The target is a Nif11 domain-containing protein from Cyanophyceae: MLSKSVRAFNDRVAASVELQTKLRAVTSPIDFLALAKSEGLDLSGEDFQMMVQEAYQQWLERLDPKMREFFSRVRSTKELDDRLKVCQSSTDAIALARECGVELSEDDLQQAAMVAEAIPGFSFEKLWFRRLGSID

The starting design is an 81-residue minibinder: MEEISEEDREKLLRYAARAYRYLEKRGEHGGLSLEEFKRRLLEKVEEVGGQTAAEVLLYVAEEFEGSPAFIARLFFRIVER

Predicted starting complex, target first:
Amino acid sequence: MLSKSVRAFNDRVAASVELQTKLRAVTSPIDFLALAKSEGLDLSGEDFQMMVQEAYQQWLERLDPKMREFFSRVRSTKELDDRLKVCQSSTDAIALARECGVELSEDDLQQAAMVAEAIPGFSFEKLWFRRLGSID
Amino acid sequence: MEEISEEDREKLLRYAARAYRYLEKRGEHGGLSLEEFKRRLLEKVEEVGGQTAAEVLLYVAEEFEGSPAFIARLFFRIVER
Repeated sequence: MLSKSVRAFNDRVAASVELQTKLRAVTSPIDFLALAKSEGLDLSGEDFQMMVQEAYQQWLERLDPKMREFFSRVRSTKELDDRLKVCQSSTDAIALARECGVELSEDDLQQAAMVAEAIPGFSFEKLWFRRLGSID
Repeated sequence: MEEISEEDREKLLRYAARAYRYLEKRGEHGGLSLEEFKRRLLEKVEEVGGQTAAEVLLYVAEEFEGSPAFIARLFFRIVER
């Protein structure tokens, strides 16, 4: 269940191409909060947590079945999740997937990155893929 | 603007100390002392939203606790601005 503040923020984002553009430039959660505040939206810490969780679920649901299963499994296992988060290149991610019995290509990762970029708002998936060099 | 609770302030400073040690070992701390690093971090957090910004930053630090490089570089980015 999304809070009233999160719903208002989502409605504002859906109605404003300018806000969507500013959100694409956000690279930290502190910058995100500052942007929301400048739009007159007081997001709580719980609101932020709800937003990042919803962004993850929307992203996951839009992935093809192979990628969805891989990320879902990795994120549900503490050790694998920690290893995913330390990846610094697509090569690291492909190697991790291979250890999990999943063959990923550079194209698979690029497609997953484009899905993340198509979802408006802040997400850790966008930052993760940008760090890998899959998107800018 | 809400002031940061004593508990959350203490947690932030512990994460800041870990981040600083990571950066210092690599020469990536911008010449800052530990005390300057902590002060700038808290100053920026208070500037943005106080308690709310602290809660968000702590959530991120806890979520990425397994990636010291990510947390350290995120905190440095906040501090150097």

The site is largely helical. Target residues P29, I30, L33, F48 and F124 form a nonpolar surface, accompanied by charged groups such as D31, D81 and K85. The binder meets it mainly through helix 3, with help from helices 2 and 4. Every structure and effect on binding here is a computational judgment, not a measurement. Each step alters the best design so far, called the reference, and only improvements are carried forward.

We begin with F64Y in helix 3 and R73D in helix 4. F64 rests against target K85 and F124, while R73 has no steady partner. The predicted interaction benefits, and this variant becomes the reference. Y64 keeps both contacts, D73 grazes target R131, and binder F70 gains target L127. Replacing a positive charge with a negative one near an arginine plausibly helps, although the two changes are not separated here.

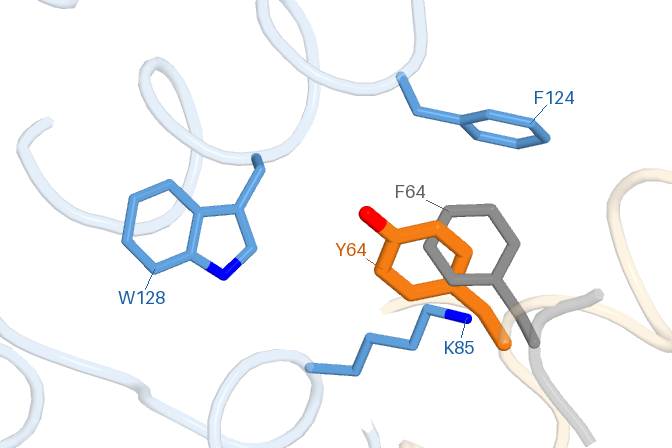
F64Y beside target K85, F124 and W128, with the old side chain gray, the new one orange and target residues blue. Throughout, dashed lines are the polar contacts of just the one model drawn; the description keeps to bonds found in a majority of the models.

Next come V48A in helix 2 and E63D in helix 3. V48 lies against target I30, L33 and A34, with a backbone hydrogen bond to K37. E63 touches target F124 and forms a salt bridge with K85. Built from the reference, this variant is the weaker predicted binder. A48 retains only I30, and D63 keeps the salt bridge but loses its packing. Both shorter side chains probably leave surface uncovered.

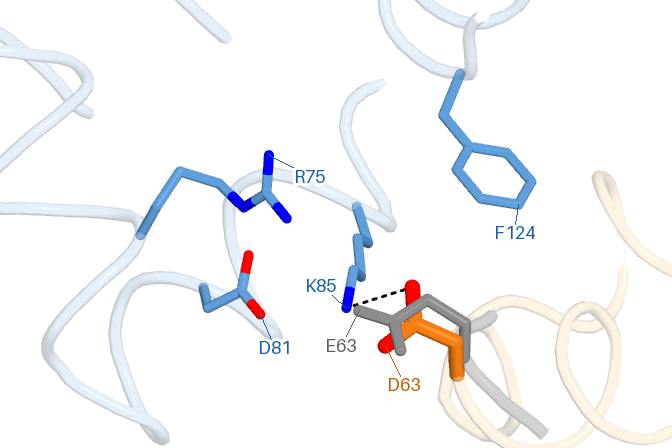
E63D beside target R75, D81, K85 and F124.

L74A and I78L both fall in helix 4, where L74 covers target S28 and P29 and I78 meets target I30. In the model, the pair seems to hurt. L78 still reaches I30, but A74 has no steady contact, so the missing leucine at binder position 74 is the likelier cause.

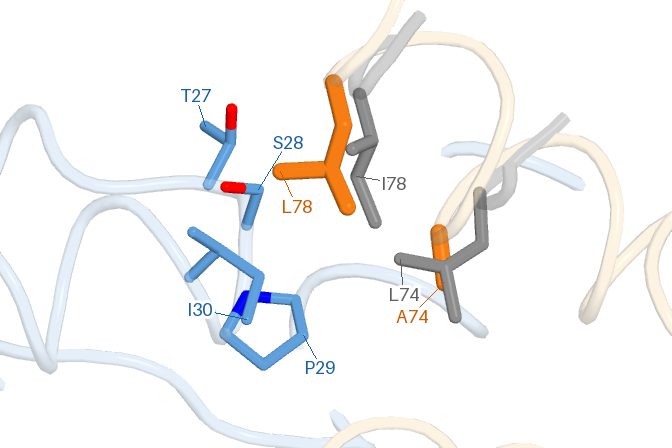
L74A and I78L beside target T27, S28, P29 and I30.

V48Y puts an aromatic ring in place of the valine that contacts target I30, L33, A34 and K37. The computed interaction suffers. Y48 keeps I30 and A34 but loses L33 and the backbone hydrogen bond to K37. The ring apparently cannot settle where the compact valine does.

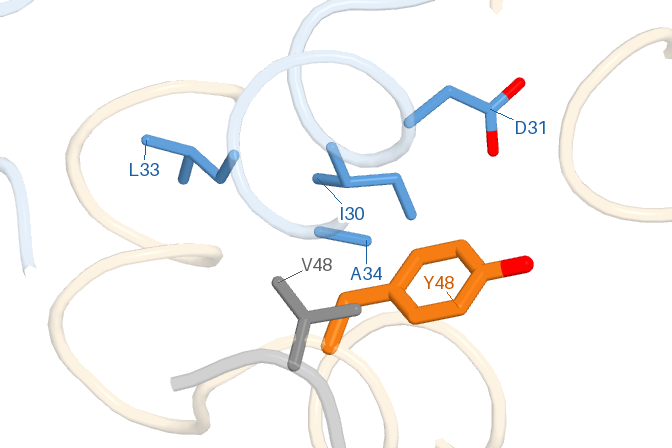
V48Y beside target I30, D31, L33 and A34.

Y64F removes the hydroxyl from the ring lying on target K85 and F124, while R77E reverses a helix 4 charge that brushes target T27. The variant is predicted to bind neither more strongly nor more weakly, so the reference stands. F64 keeps both partners, and E77 hydrogen-bonds to T27. The hydroxyl looks dispensable, unless the two changes offset each other.

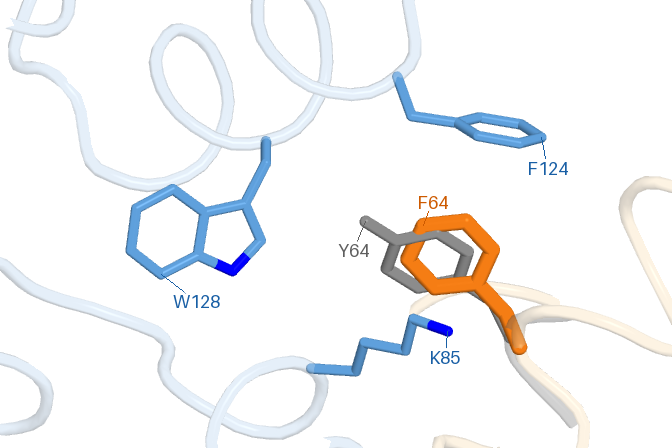
Y64F beside target K85, F124 and W128.

E63R and Y64R replace neighbors that both contact target K85 and F124. Together they seem to hurt predicted binding. R63 only skims K85, R64 brings its positive charge against that lysine, and neither holds F124. Repulsion and lost aromatic packing are both reasonable explanations.

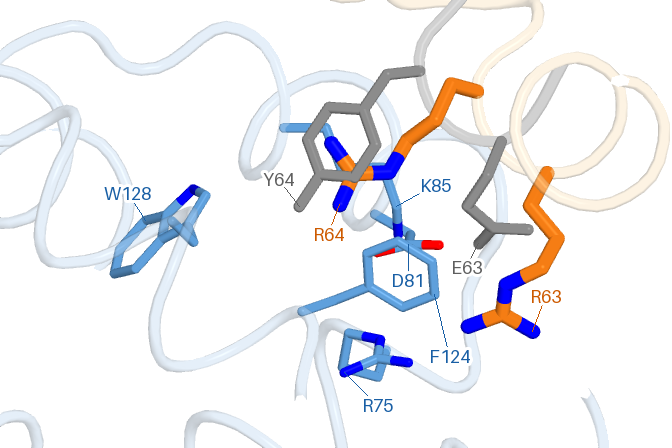
E63R and Y64R beside target D81, K85, F124 and W128.

Y59H changes the helix 3 tyrosine that spans target F48, Q49 and F124. The modelled interaction suffers greatly. H59 retains only Q49, and binder E63 also loses F124. Histidine is smaller and more polar, so this single change suggests that the two target phenylalanines need a broad, largely nonpolar ring against them.

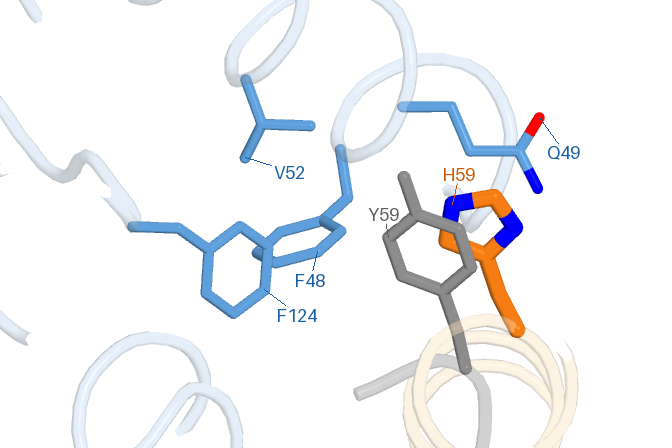
Y59H beside target F48, Q49, V52 and F124.

V56A trims a helix 3 valine that touches target P29, L33 and F48. The variant is the stronger predicted binder and becomes the reference. A56 itself keeps only F48, but binder L57 now reaches target P29 and binder I78 reaches target S28. A smaller residue may let the surrounding surfaces fit together better, even while it touches less.

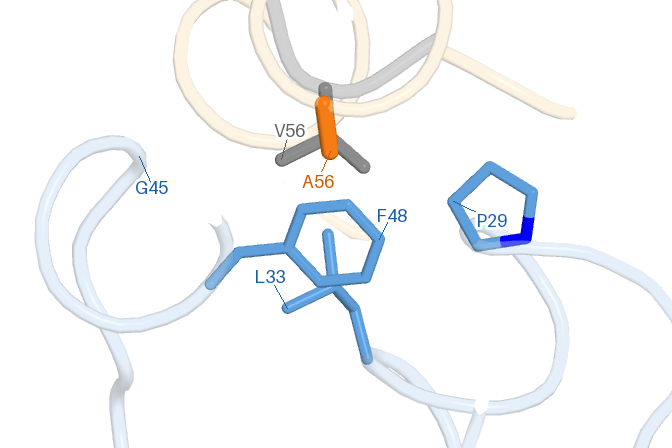
V56A beside target P29, L33, G45 and F48.

T52A alters a helix 3 residue resting on target S44, and S67N alters a loop residue hydrogen-bonded to the backbone of target K85. The pair seems to help in the model, and both changes join the reference. A52 and N67 preserve those contacts, while binder D73 gains a salt bridge with target R131. That bridge may contribute, but the local contacts do not show which change is responsible.

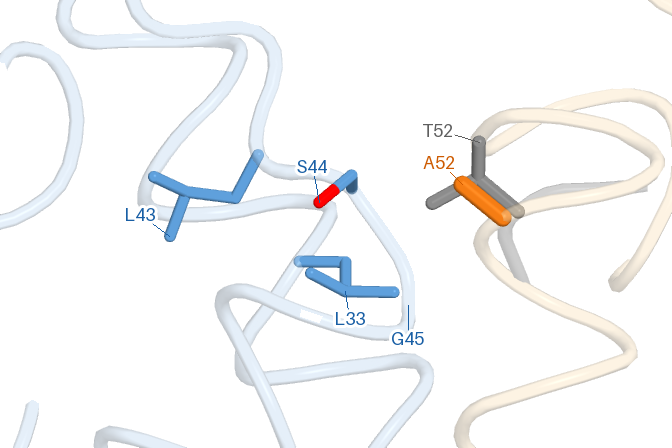
T52A beside target L33, L43, S44 and G45.

Now consider A53V with F70I. In helix 3, A53 lightly touches target I30 and L33, and in helix 4, F70 lies against target L127 and R131. The predicted interaction suffers. V53 packs more fully and I70 keeps both partners, but binder V48 loses target L33, and binder L74 and I78 lose target S28. Added bulk at binder position 53 may displace its neighbors, though losing the ring could also matter.

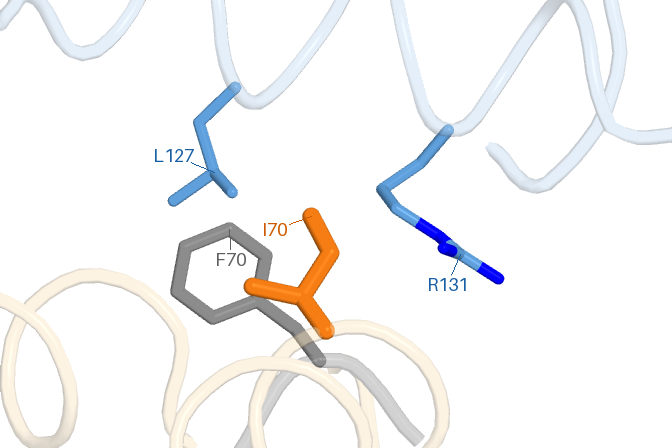
F70I beside target L127 and R131.

F70Y adds a hydroxyl to that same ring on target L127 and R131. The variant is computed to be neither stronger nor weaker, and is not kept. Y70 holds L127, trades R131 for target W128, and hydrogen-bonds to the backbone of target F124. The new bond may only repay the cost of taking the hydroxyl out of water.

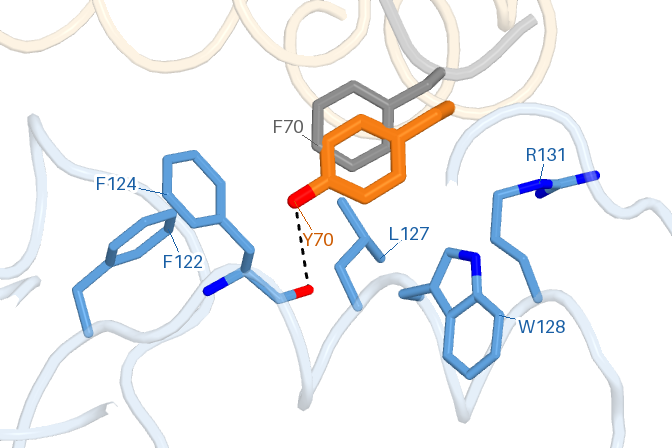
F70Y beside target F124, L127, W128 and R131.

V48F replaces the valine on target I30, L33 and A34, and R77N replaces the arginine that grazes target T27. The changes seem to hurt modelled binding. N77 has no steady contact, and the new phenylalanine loses L33 and the backbone bond to target K37. The resemblance to V48Y points to the ring as the likely problem.

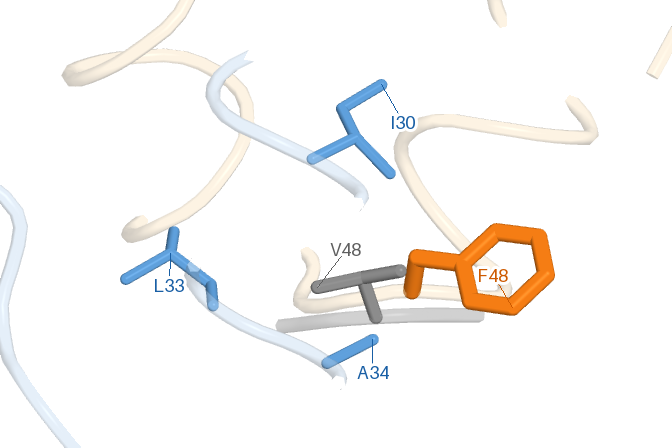
V48F beside target I30, L33 and A34.

V45A, at a helix 2 position just touching target I30, is combined with F70Y at the ring on target L127 and R131. The predicted interaction is essentially unaffected, and the reference stays. A45 remains marginal, while Y70 keeps both partners and again adds target W128 and the bond to the F124 backbone. Extra contacts need not mean a better interface.

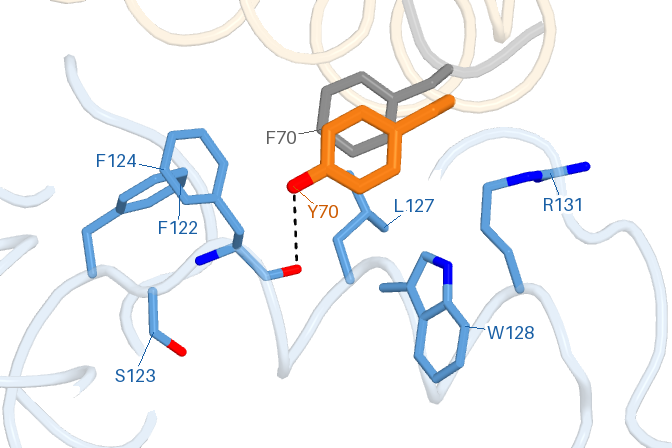
F70Y beside target F122, F124, L127, W128 and R131.

A56V restores the original valine where alanine now touches target F48. Compared with the reference, this is the weaker predicted binder. V56 regains target P29 and L33, but binder L57 loses P29, binder I78 loses target S28, and binder D73 loses its salt bridge. The reversal supports the idea that bulk here holds other parts of the binder away.

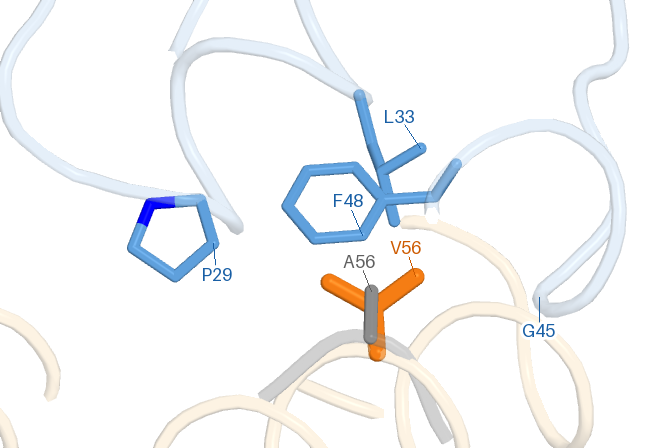
A56V beside target P29, L33, G45 and F48.

E47A and E63R remove two negative charges. E47, in helix 2, skims target K37, while E63 pairs with target K85, touches F124 and sits near the like-charged D81. The changes seem to do little in the model and are not kept. A47 stays peripheral. R63 holds F124 and forms a salt bridge with D81, but lies near positive target R75 and K85. With both charges present on the target, either sign probably brings some attraction and some repulsion.

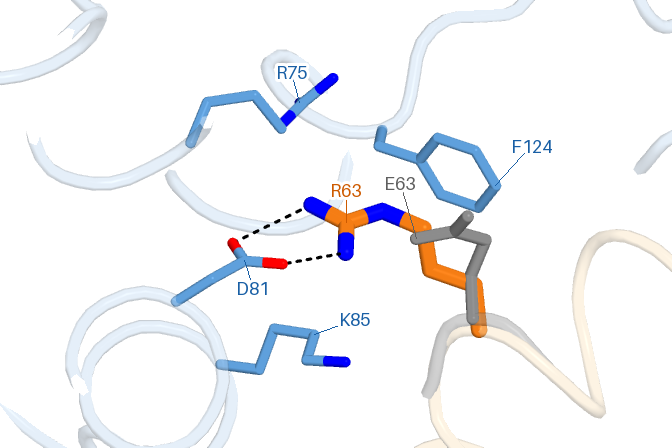
E63R beside target R75, D81, K85 and F124.

V48M and E63L replace the valine on target I30, L33 and A34 and the glutamate paired with target K85. The computed interaction suffers badly. M48 loses L33 and the bond to target K37, while L63 makes only glancing contact with target K85 and F124. Binder Y59 also loses F124. Leucine cannot form a salt bridge, so the pair likely loosens separate parts of the interface at once.

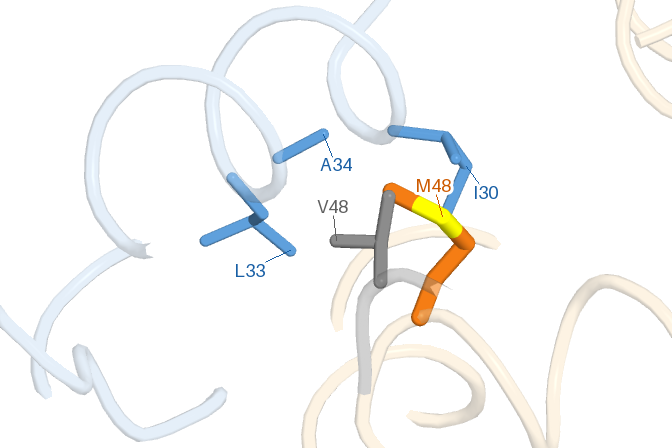
V48M beside target I30, L33 and A34.

Y59R and L74A replace the tyrosine on target F48, Q49, V52 and F124 and the leucine on target S28. This variant is predicted to be by far the weaker binder. R59 hydrogen-bonds to Q49 and keeps F124 but gives up F48 and V52, and A74 has no steady partner. Both changes may cost something, and the loss of target F48 echoes Y59H.

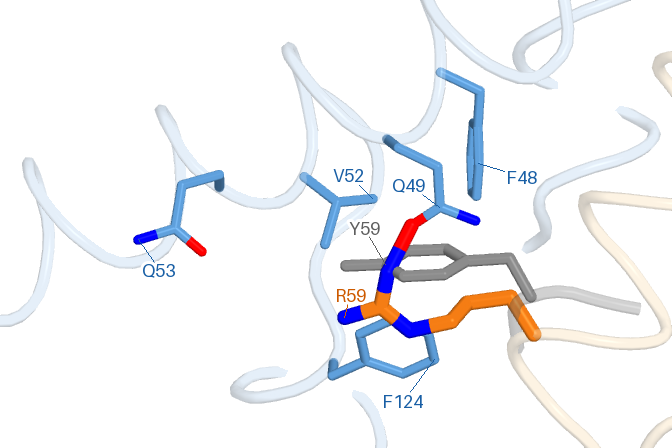
Y59R beside target F48, Q49, V52, Q53 and F124.

A56I and V60A redistribute bulk along helix 3, where A56 touches target F48 and V60 sits among target P29, F48, F122 and F124. The pair seems to hurt predicted binding severely. I56 adds P29 and L33, A60 keeps only F124, and binder V48, A52 and L57 each lose packing. The likely result is crowding at one position and a hollow at the other.

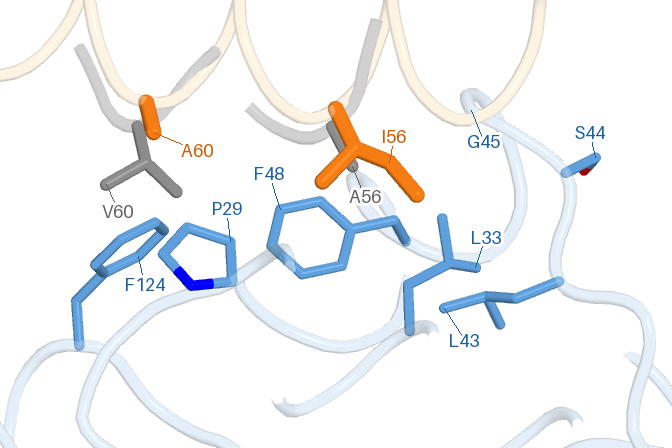
A56I and V60A beside target P29, L33, F48 and F124.

A52I enlarges the alanine on target S44, and L74E puts a charge in place of the leucine on target S28. The modelled interaction suffers heavily. I52 adds target L43, while E74 leaves S28 for target L127. Binder L57 and I78 lose target P29 and S28, respectively. Either the bulk or the charge could unseat the binder from this stretch.

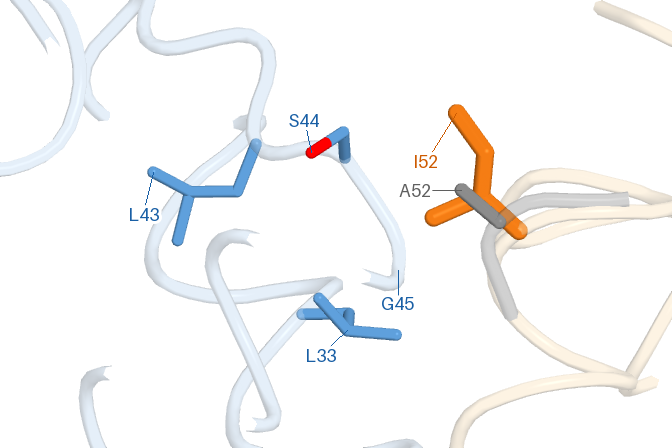
A52I beside target L33, L43, S44 and G45.

The best design overall carries T52A, V56A, F64Y, S67N and R73D. It is predicted to bind far better than the start, and its interface is modelled with confidence.

Its sequence is: MEEISEEDREKLLRYAARAYRYLEKRGEHGGLSLEEFKRRLLEKVEEVGGQAAAEALLYVAEEYEGNPAFIADLFFRIVER

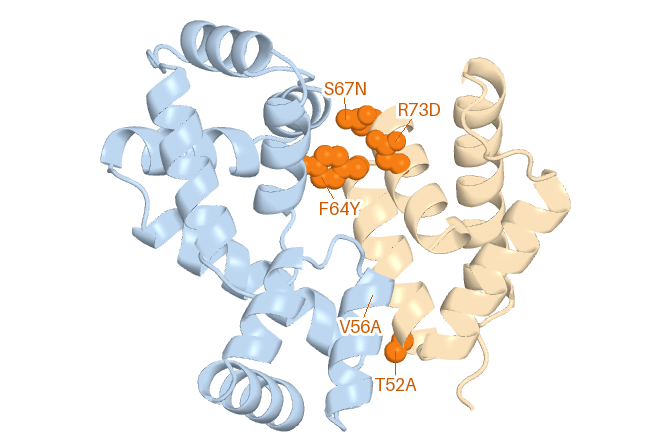
The final complex, with the target pale blue, the binder pale orange and side chains that differ from the start as orange spheres.

Against this target, the predictions favor a closely fitted nonpolar core on binder helix 3. Y59 supplies a broad ring against target F48 and F124, V60 fills the space beside it, and position 56 does better as alanine than as valine. In helix 2 they favor the compact V48, since every replacement tried loses target L33 and the backbone bond to K37. Paired changes suggest, less firmly, small residues at binder positions 52 and 53, aromatic rings at 64 and 70, and leucine at 74.

Around that core, the favored design pairs binder D73 with target R131 and binder R81 with target D31, and bonds binder N67 to the backbone of target K85. Binder position 63 appears to suit a long charged side chain, possibly of either sign, that still reaches target F124. The predictions argue against adding bulk at binder positions 48 and 56, replacing Y59 with histidine or arginine, and shrinking V60 or L74.